Engineer: The target is a fungal Cu-Zn superoxide dismutase: MVKAVTVLRGDAKVSGTVIFEQASEGAPTTITYDITGNDANAKRGFHIHTFGDNTNGCTSAGPHFNPFGKTHGAPSDEARHVGDLGNIETDAQGNAKGTITDSLVQLIGPNSVIGRTVVVHAGTDDLGKGDNEESLKTGNAGPRPACGVIGISS

The starting binder is a nanobody: QVQLVESGGSLVQPGGSLRLSCAASGRTFRIGAMGWFRQAPGKEREFVAAINWWYDSTNYADSAKGRFTLSRDNTKNTVYLQMNSLKPDDTAVYYCAALLDGDGIRSEEDYQYWGQGTQVTVSS

A model of the two together, with the target as the first chain:
Amino acid sequence: MVKAVTVLRGDAKVSGTVIFEQASEGAPTTITYDITGNDANAKRGFHIHTFGDNTNGCTSAGPHFNPFGKTHGAPSDEARHVGDLGNIETDAQGNAKGTITDSLVQLIGPNSVIGRTVVVHAGTDDLGKGDNEESLKTGNAGPRPACGVIGISS
Amino acid sequence: QVQLVESGGSLVQPGGSLRLSCAASGRTFRIGAMGWFRQAPGKEREFVAAINWWYDSTNYADSAKGRFTLSRDNTKNTVYLQMNSLKPDDTAVYYCAALLDGDGIRSEEDYQYWGQGTQVTVSS
């Protein structure tokens, strides 16, 4: 069992925590999020970005974590970035709390996401189905109001 | 704090070419995308082109595809819009915009910093 955690911070009012748990190498990772300060009744892009580098705000986190050289997609797509976790959905108070189980995100092994960055976007991820070239790269999810580096947890 | 300064707007004849430039200064290391929007008299501001800083990828409005080329100087925080085969419908004020902490997108609402605009007039 490996646990990891990130605290989402940024210049905007969005903040929260994301907890990762993986039983063993190759097992699915359980991702539990509790995020506040978003717009009500919205969908927001939720991705792991390559670098655990916040020296230039959330921009320095770089592109989606994509060790296998795929295009951007939904979590259920064969073609997706490892970091492609789709959208979180906010309630009437602007809160998003939930759990994702994902097989590509790993805490153990050469493609571990420990030390990388979670970003919650200000826009909706179009899941690779948009009408422009950016759809297959970023999902047109737009600004990065909050992010956090993933660290090892007890 | 990012400042954007456009240049290169002028009067040109139909079929002519013009190159606009936009230099960014200040805390430019947070730039995730830069681009161009334009506003013709009596019309709403519309997207022209943008470049994503991390992917070095460009996006063009349909009206710009095949005629306009957006590029950047990798050693500077400057973008260039090469406009060829200009038409009277291209007459507008052209605005440079920057998006901090984000990826290139077409929606002007997400761009945080704007230049003063440069006038492009295409007439005989």
């Amino acid at each position: 069992m490996v646990k990891a955690v990130t605290v989402l911070r940024g210049d905007a009012k969005v903040s929260g925590t994301v907890i990762f748990e993986q039983a063993s190498e190759g097992a699915p990772t359980t991702i539990t999020y509790d995020i506040t300060g978003n717009d009500a009744n919205a969908k927001r892009g939720f991705h792991i970005h390559t670098f655990g580098d916040n020296t230039n705000g959330c921009t320095s986190a770089g592109p989606h974590f994509n060790p296998f050289g795929k295009t951007h997609g939904a979590p259920s797509d064969e073609a997706r970035h490892v970091g492609d976790l789709g959208n979180i959905e906010t309630d009437a108070q602007g809160n998003a709390k939930g759990t994702i189980t994902d097989s590509l995100v790993q805490l153990i092994g050469p493609n571990s996401v420990i030390g990388r960055t979670v970003v919650v976007h200000a826009g909706t991820d179009d899941l690779g189905k948009g009408d422009n070239e950016e759809s297959l790269k970023t999902g047109n999810a737009g600004p990065r109001p909050a992010c956090g580096v993933i660290g090892i947890s007890s | 704090q990012v400042q954007l300064v456009e240049s290169g707007g002028s009067l040109v004849q139909p079929g002519g070419s013009l190159r606009l430039s936009c230099a960014a200064s200040g805390r430019t290391f947070r730039i995730g995308a830069m681009g161009w929007f334009r506003q013709a008299p009596g019309k709403e501001r519309e997207f022209v082109a943008a470049i994503n800083w991390w992917y070095d990828s460009t996006n063009y409005a349909d009206s710009a595809k095949g005629r306009f080329t957006l590029s950047r100087d990798n050693t500077k925080n400057t973008v260039y819009l090469q406009m060829n085969s200009l038409k009277p419908d291209d007459t507008a004020v052209y605005y440079c915009a920057a998006l901090l902490d984000g990826d290139g997108i077409r929606s002007e609402e997400d761009y945080q910093y704007w230049g003063q605009g440069t006038q492009v007039t295409v007439s005989s």

Numbering runs sequentially along each chain, with no antibody scheme. How does the binder sit?

Analyst: All three CDRs touch the target. In CDR1, R30 forms a salt bridge with target D11. In CDR2, W54 and Y55 rest around target P63. In CDR3, D101 hydrogen-bonds to the target's backbone, and D103 pairs with target R144. Every structure and binding change here comes from a prediction model, and none is measured.

Engineer: Take G32T, N59Y and D110S together. Binder G32 grazes target T59, binder N59 brushes target N132, E133 and E134, and D110 rests on target P143. Do these changes leave binding unchanged?

Analyst: No, predicted binding falls sharply from that of the parent, meaning the best design so far. The variant has no reliable pose. Added bulk at 32 or 59 may crowd the interface, but the three changes can't be separated.

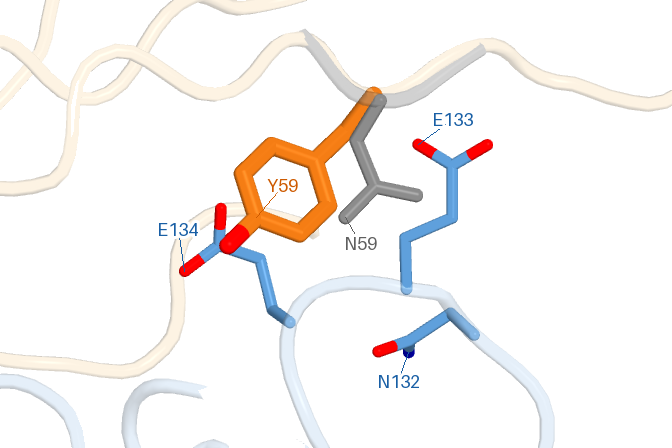
N59Y near target N132, E133 and E134, overlaid on the parent's pose, with the old side chain gray, the new one orange and target residues blue. These views use one predicted model apiece and draw its polar contacts as dashes; the description keeps to bonds found in a majority of the models.

Engineer: What about Y55L with D101K? Y55 lies against target P63, K137 and T138 and hydrogen-bonds to K137's backbone. D101 bonds to the backbone of target C58, T59 and R144, but sits near the like-charged D11. Does this variant bind less well than the parent?

Analyst: Yes, far less well in the prediction, and its placement is uncertain. Lysine might seem to suit target D11, yet it cannot accept hydrogen bonds as aspartate does, and it brings positive charge near target R144. Leucine also lacks tyrosine's ring and hydroxyl, so either change could be responsible.

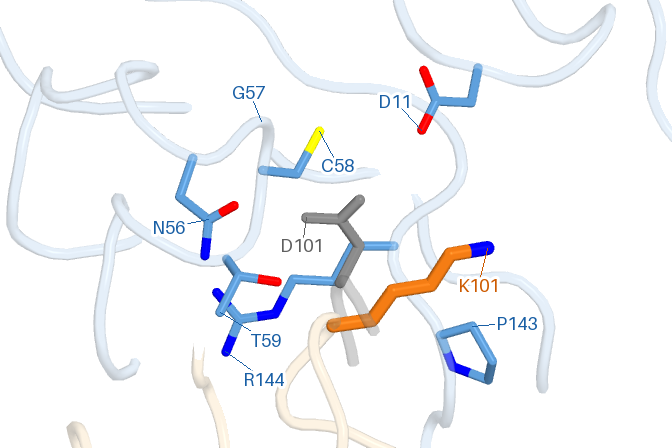
D101K with target D11, C58, T59 and R144.

Engineer: Binder L99 packs against target P143. Does L99F give better affinity than the parent has?

Analyst: No, predicted affinity is poorer, and no dependable pose emerges. Aromatic rings often sit well on proline, so the contact alone doesn't explain this. The ring may fit badly in this parent's surroundings.

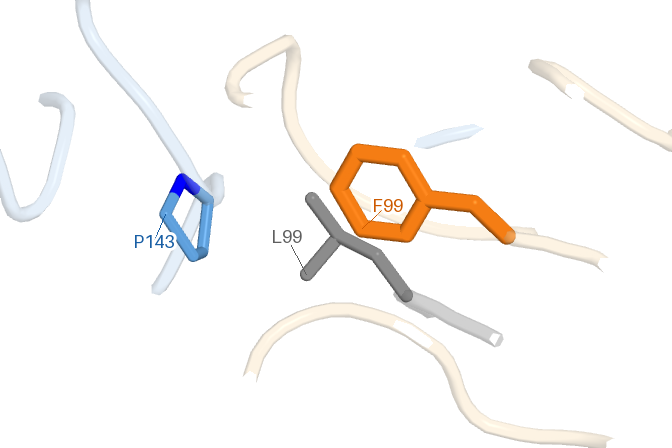
L99F beside target P143.

Engineer: Binder G104 only skims target E134 and N140. Does G104Q leave binding unchanged?

Analyst: No, computed binding drops steeply, with no trustworthy pose. Glycine takes little room and allows backbone angles that other residues resist, and CDR3 probably needs one of those properties here.

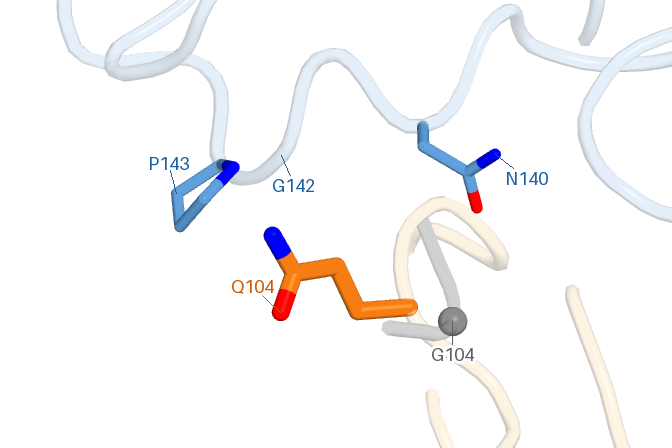
G104Q near target N140, G142 and P143.

Engineer: Now I31H with D101I. I31 lightly touches target T59, while D101 has its hydrogen bonds to the target's backbone. Does this variant bind less well than the parent?

Analyst: Yes, it is predicted to bind much less well, and it can't be placed with confidence. Like lysine, isoleucine cannot accept hydrogen bonds through its side chain. That is a plausible cause, though I31H may contribute.

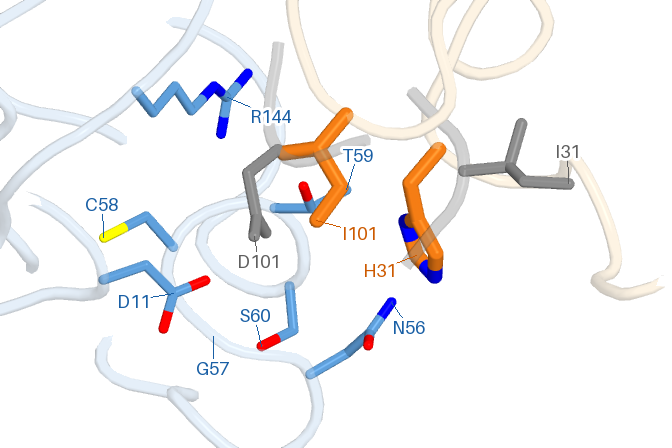
D101I and I31H with target N56, C58, T59 and R144.

Engineer: Consider Y55D, D101M and I105Y. Y55 covers target P63, K137 and T138, D101 bonds around target T59, and I105 leans on target N140 and G142. Do these changes give better affinity?

Analyst: No, expected affinity is far poorer, and the pose is unresolved. The variant gives up an aromatic surface and a polar anchor while enlarging a packed side chain. Any of these could hurt.

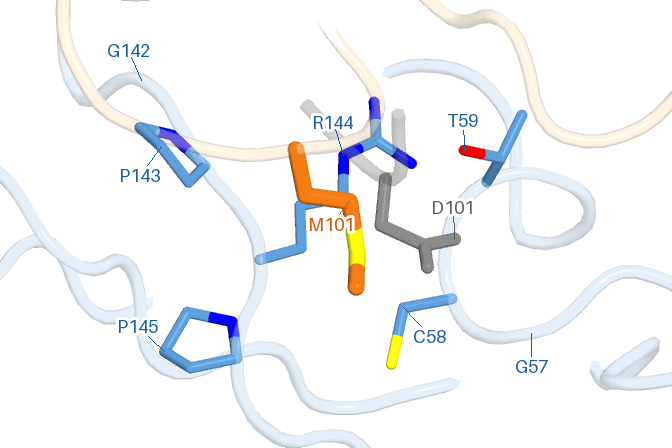
D101M near target C58, T59 and R144, overlaid on the parent's pose.

Engineer: N52Q and Y55N are both in CDR2. N52 makes glancing contact with target E134 and T138, beside the patch that Y55 covers. Do they leave binding unchanged?

Analyst: No, modelled binding goes down a long way, without a credible pose. Asparagine can hydrogen-bond but probably cannot replace the ring's broad packing. The effect of the longer side chain at 52 remains unknown.

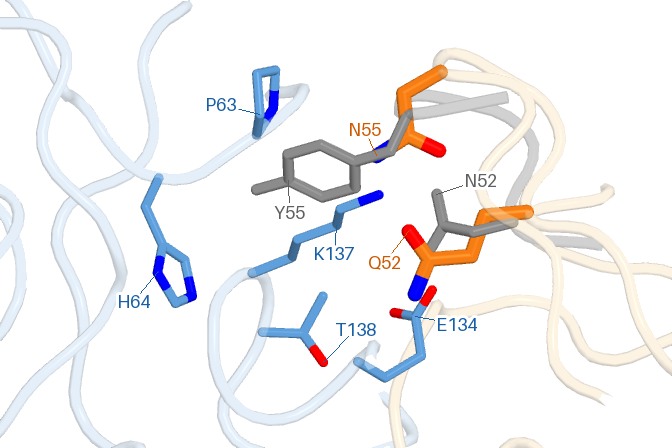
Y55N and N52Q near target P63, E134, K137 and T138, overlaid on the parent's pose.

Engineer: Binder F29 rests against target N56. Does the F29D variant bind less well than the parent?

Analyst: Yes, less well according to the prediction. D29 still packs against N56, so the contacts don't account for the loss. Phenylalanine may help hold CDR1 in shape.

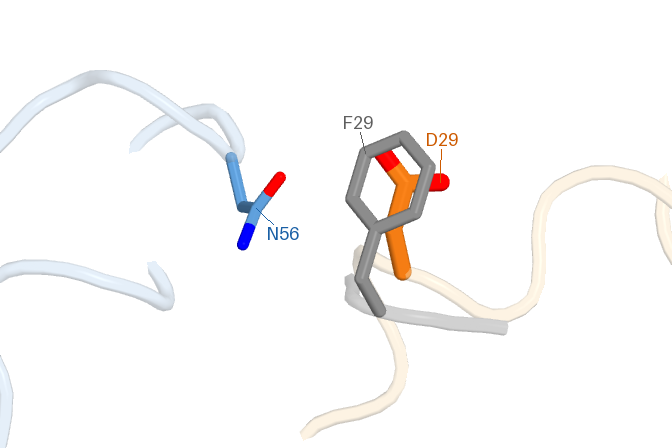
F29D beside target N56.

Engineer: Back at binder L99, which sits on target P143, does L99P give better affinity?

Analyst: No, predicted affinity is about equal, and the parent stays. P99 keeps no consistent contact, and binder D103 stops packing on target T138. Meanwhile, the backbones of binder R30 and G102 gain hydrogen bonds to target N56 and T59, respectively. These may offset the losses, and leucine's contact appears dispensable.

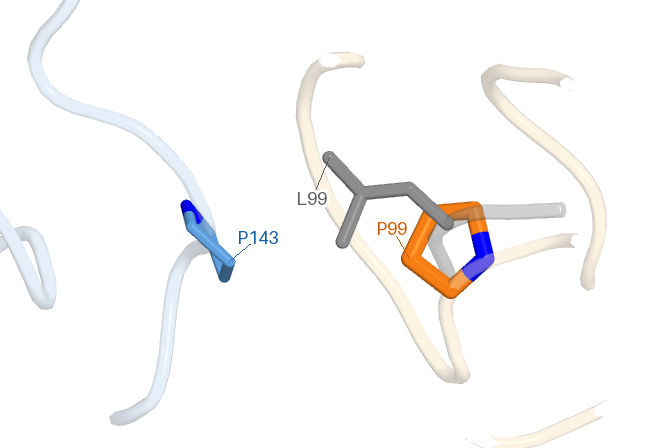
L99P near target P143.

Engineer: What of I31E, S57N and N59T? I31 grazes target T59, S57 hydrogen-bonds to target E134 and touches K137, and binder N59 skims target N132 through E134. Do they leave binding unchanged?

Analyst: No, computed binding goes down, and the pose is unreliable. Disturbing serine's bond or adding charge at 31 could be the reason, but no change is isolated.

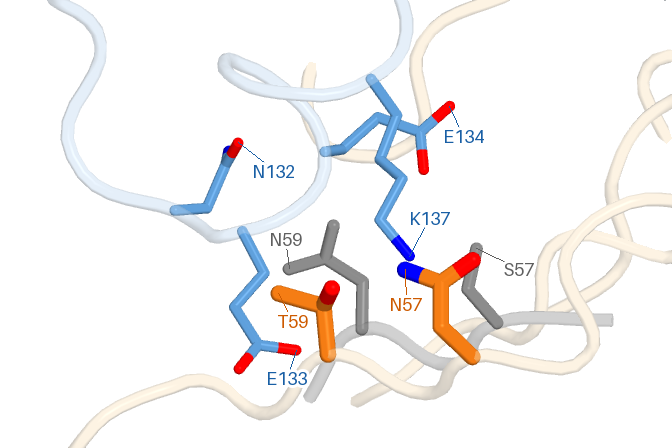
S57N and N59T with target N132, E133, E134 and K137.

Engineer: Binder D103 packs against target T138 and forms a salt bridge with target R144. Does the D103Y variant bind less well than the parent?

Analyst: Yes, far less well in the model, which finds no convincing pose. Tyrosine removes the charge that complements R144 and adds a large ring. The site likely needs a compact acid, although charge and size can't be told apart here.

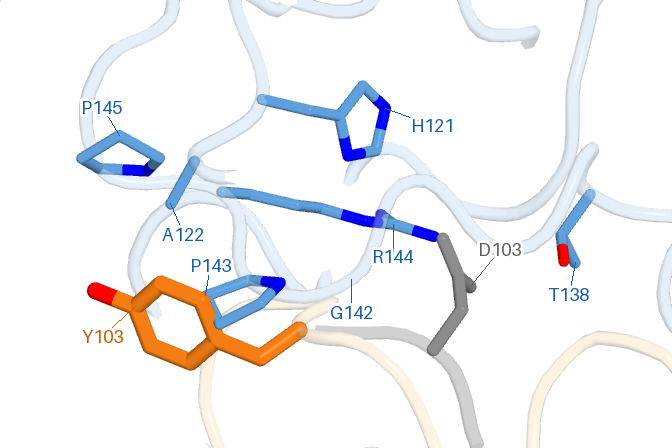
D103Y near target H121, T138, G142 and R144, overlaid on the parent's pose.

Engineer: Take R30I, S107T and D110N. R30 pairs with target D11, packs against N56 and bonds to T59 through its own backbone. S107 has no lasting contact, and D110 lies on target P143. Do these changes give better affinity?

Analyst: Yes, predicted affinity is better, so this becomes the parent with all three changes. I30 merely brushes target N56, T107 makes no regular contact, and N110 stays on P143. Binder L100 now packs against target T59, and D101 against target T59 and R144. However, F29 leaves target N56, and W54 loses its bond to target T59 and its contact with S60.

The binder seems to settle differently, with CDR3 fitting more closely. No single change can take the credit, but the salt bridge to D11 is evidently expendable in this combination.

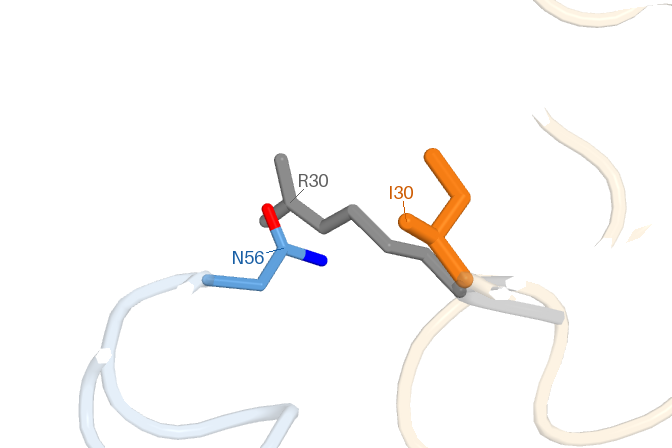
R30I beside target N56, with the earlier binder overlaid on the variant's pose.

Engineer: Now N59H with L99F. In this parent, binder N59 packs against target E134 and hydrogen-bonds to its side chain and backbone, while L99 has no persistent contact. Do they leave binding unchanged?

Analyst: No, predicted binding goes up, and both changes carry forward. H59 lies against target E133 and E134, and F99 against target P143. W54 regains its bond to target T59 and its contact with S60, and I30's backbone bonds to target N56. Binder N52 and S57 lose hydrogen bonds to E134, and L100 leaves target T59.

The rings' packing may outweigh those losses. Since L99F alone lowers predicted binding in the starting design, either its effect depends on the surroundings or N59H makes up for it.

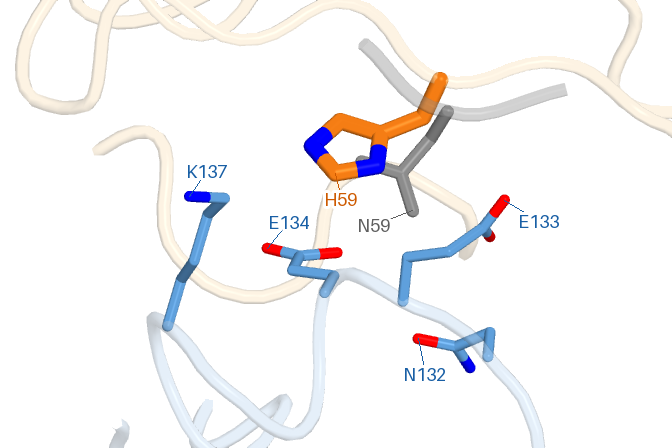
N59H with target N132, E133, E134 and K137.

Engineer: Binder N52 now just grazes target E134 and T138. Does the N52L variant bind less well than the parent?

Analyst: No, it is predicted to bind better, and it becomes the parent. L52 packs against target E134, K137 and T138, and binder H59 also reaches K137. Glutamate and lysine have nonpolar carbon stems behind their charged tips. Leucine probably fits against those stems and the threonine better than a polar amide that has no hydrogen bond to the target.

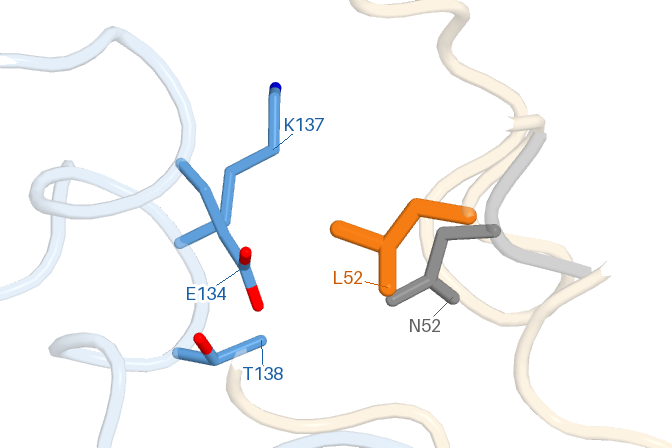
N52L with target E134, K137 and T138.

Engineer: What about I30Y with G102F? I30 now packs against target T59 and S60, with its backbone bonded to N56. G102 lightly touches target E134 and T138. Do these changes give better affinity?

Analyst: No, modelled affinity is much poorer, and the placement is doubtful. Both add large rings, and either could crowd the interface. Losing glycine may also distort CDR3.

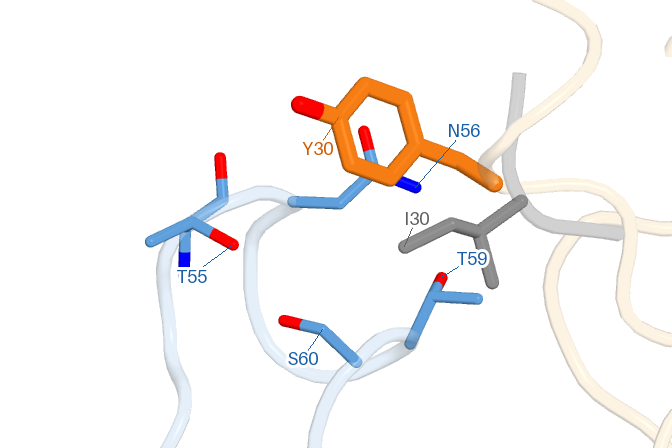
I30Y near target N56, T59 and S60, overlaid on the parent's pose.

Engineer: Consider Y55L with G104L. Y55 packs against target P63, K137 and T138 and now bonds to the backbone of H64. G104's backbone bonds to target E134. Do they leave binding unchanged?

Analyst: No, predicted binding falls heavily, with no reliable pose. This fits the earlier losses at both positions, suggesting that the tyrosine's packing, the glycine's compact turn, or both are needed.

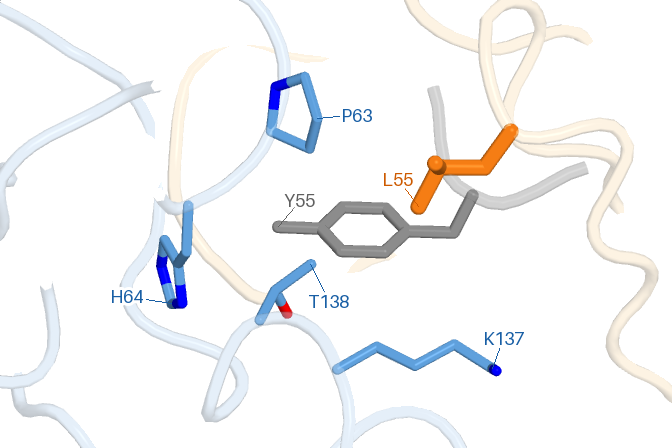
Y55L near target P63, H64, K137 and T138, overlaid on the parent's pose.

Engineer: Which design is best overall?

Analyst: The one carrying R30I, N52L, N59H, L99F, S107T and D110N. It is predicted to bind far better than the start, with a confidently modelled interface.

Its sequence is: QVQLVESGGSLVQPGGSLRLSCAASGRTFIIGAMGWFRQAPGKEREFVAAILWWYDSTHYADSAKGRFTLSRDNTKNTVYLQMNSLKPDDTAVYYCAAFLDGDGIRTEENYQYWGQGTQVTVSS

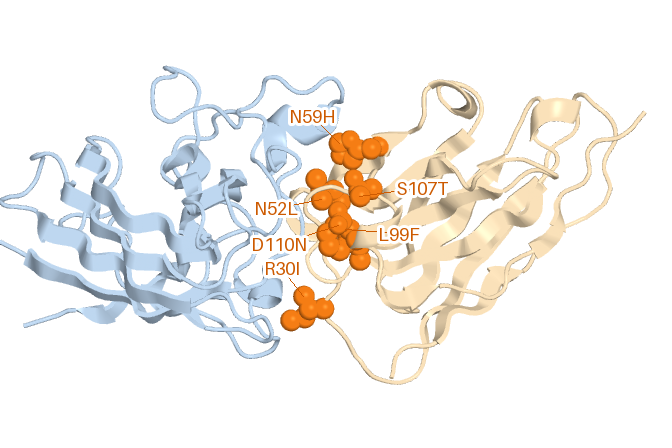
The whole final complex, with the target pale blue, the binder pale orange and side chains that differ from the start as orange spheres.

Engineer: What does this target want from a binder?

Analyst: The predictions favor aromatic packing around target P63, supplied by binder W54 and Y55, and small acids near target R144. There, D101 hydrogen-bonds to target T59 and R144's backbone, while D103 forms the salt bridge. Single changes support keeping D103 and G104. Y55 and D101 change only alongside other residues, and W54 is never varied, so their case is less direct.

Against target E134, K137 and T138, the predictions favor a medium nonpolar side chain, L52, which gives the only gain traced to one change. Nearby, binder H59 packs along the same helix, and framework K65 pairs with target E133. F99 and N110 cover target P143, though the preference at 99 may depend on context, and I30 lies on target T59 and S60.

They argue against an acid at binder position 29, bulky replacements for D103 or G104 and, less certainly, giving up Y55, D101 or G102.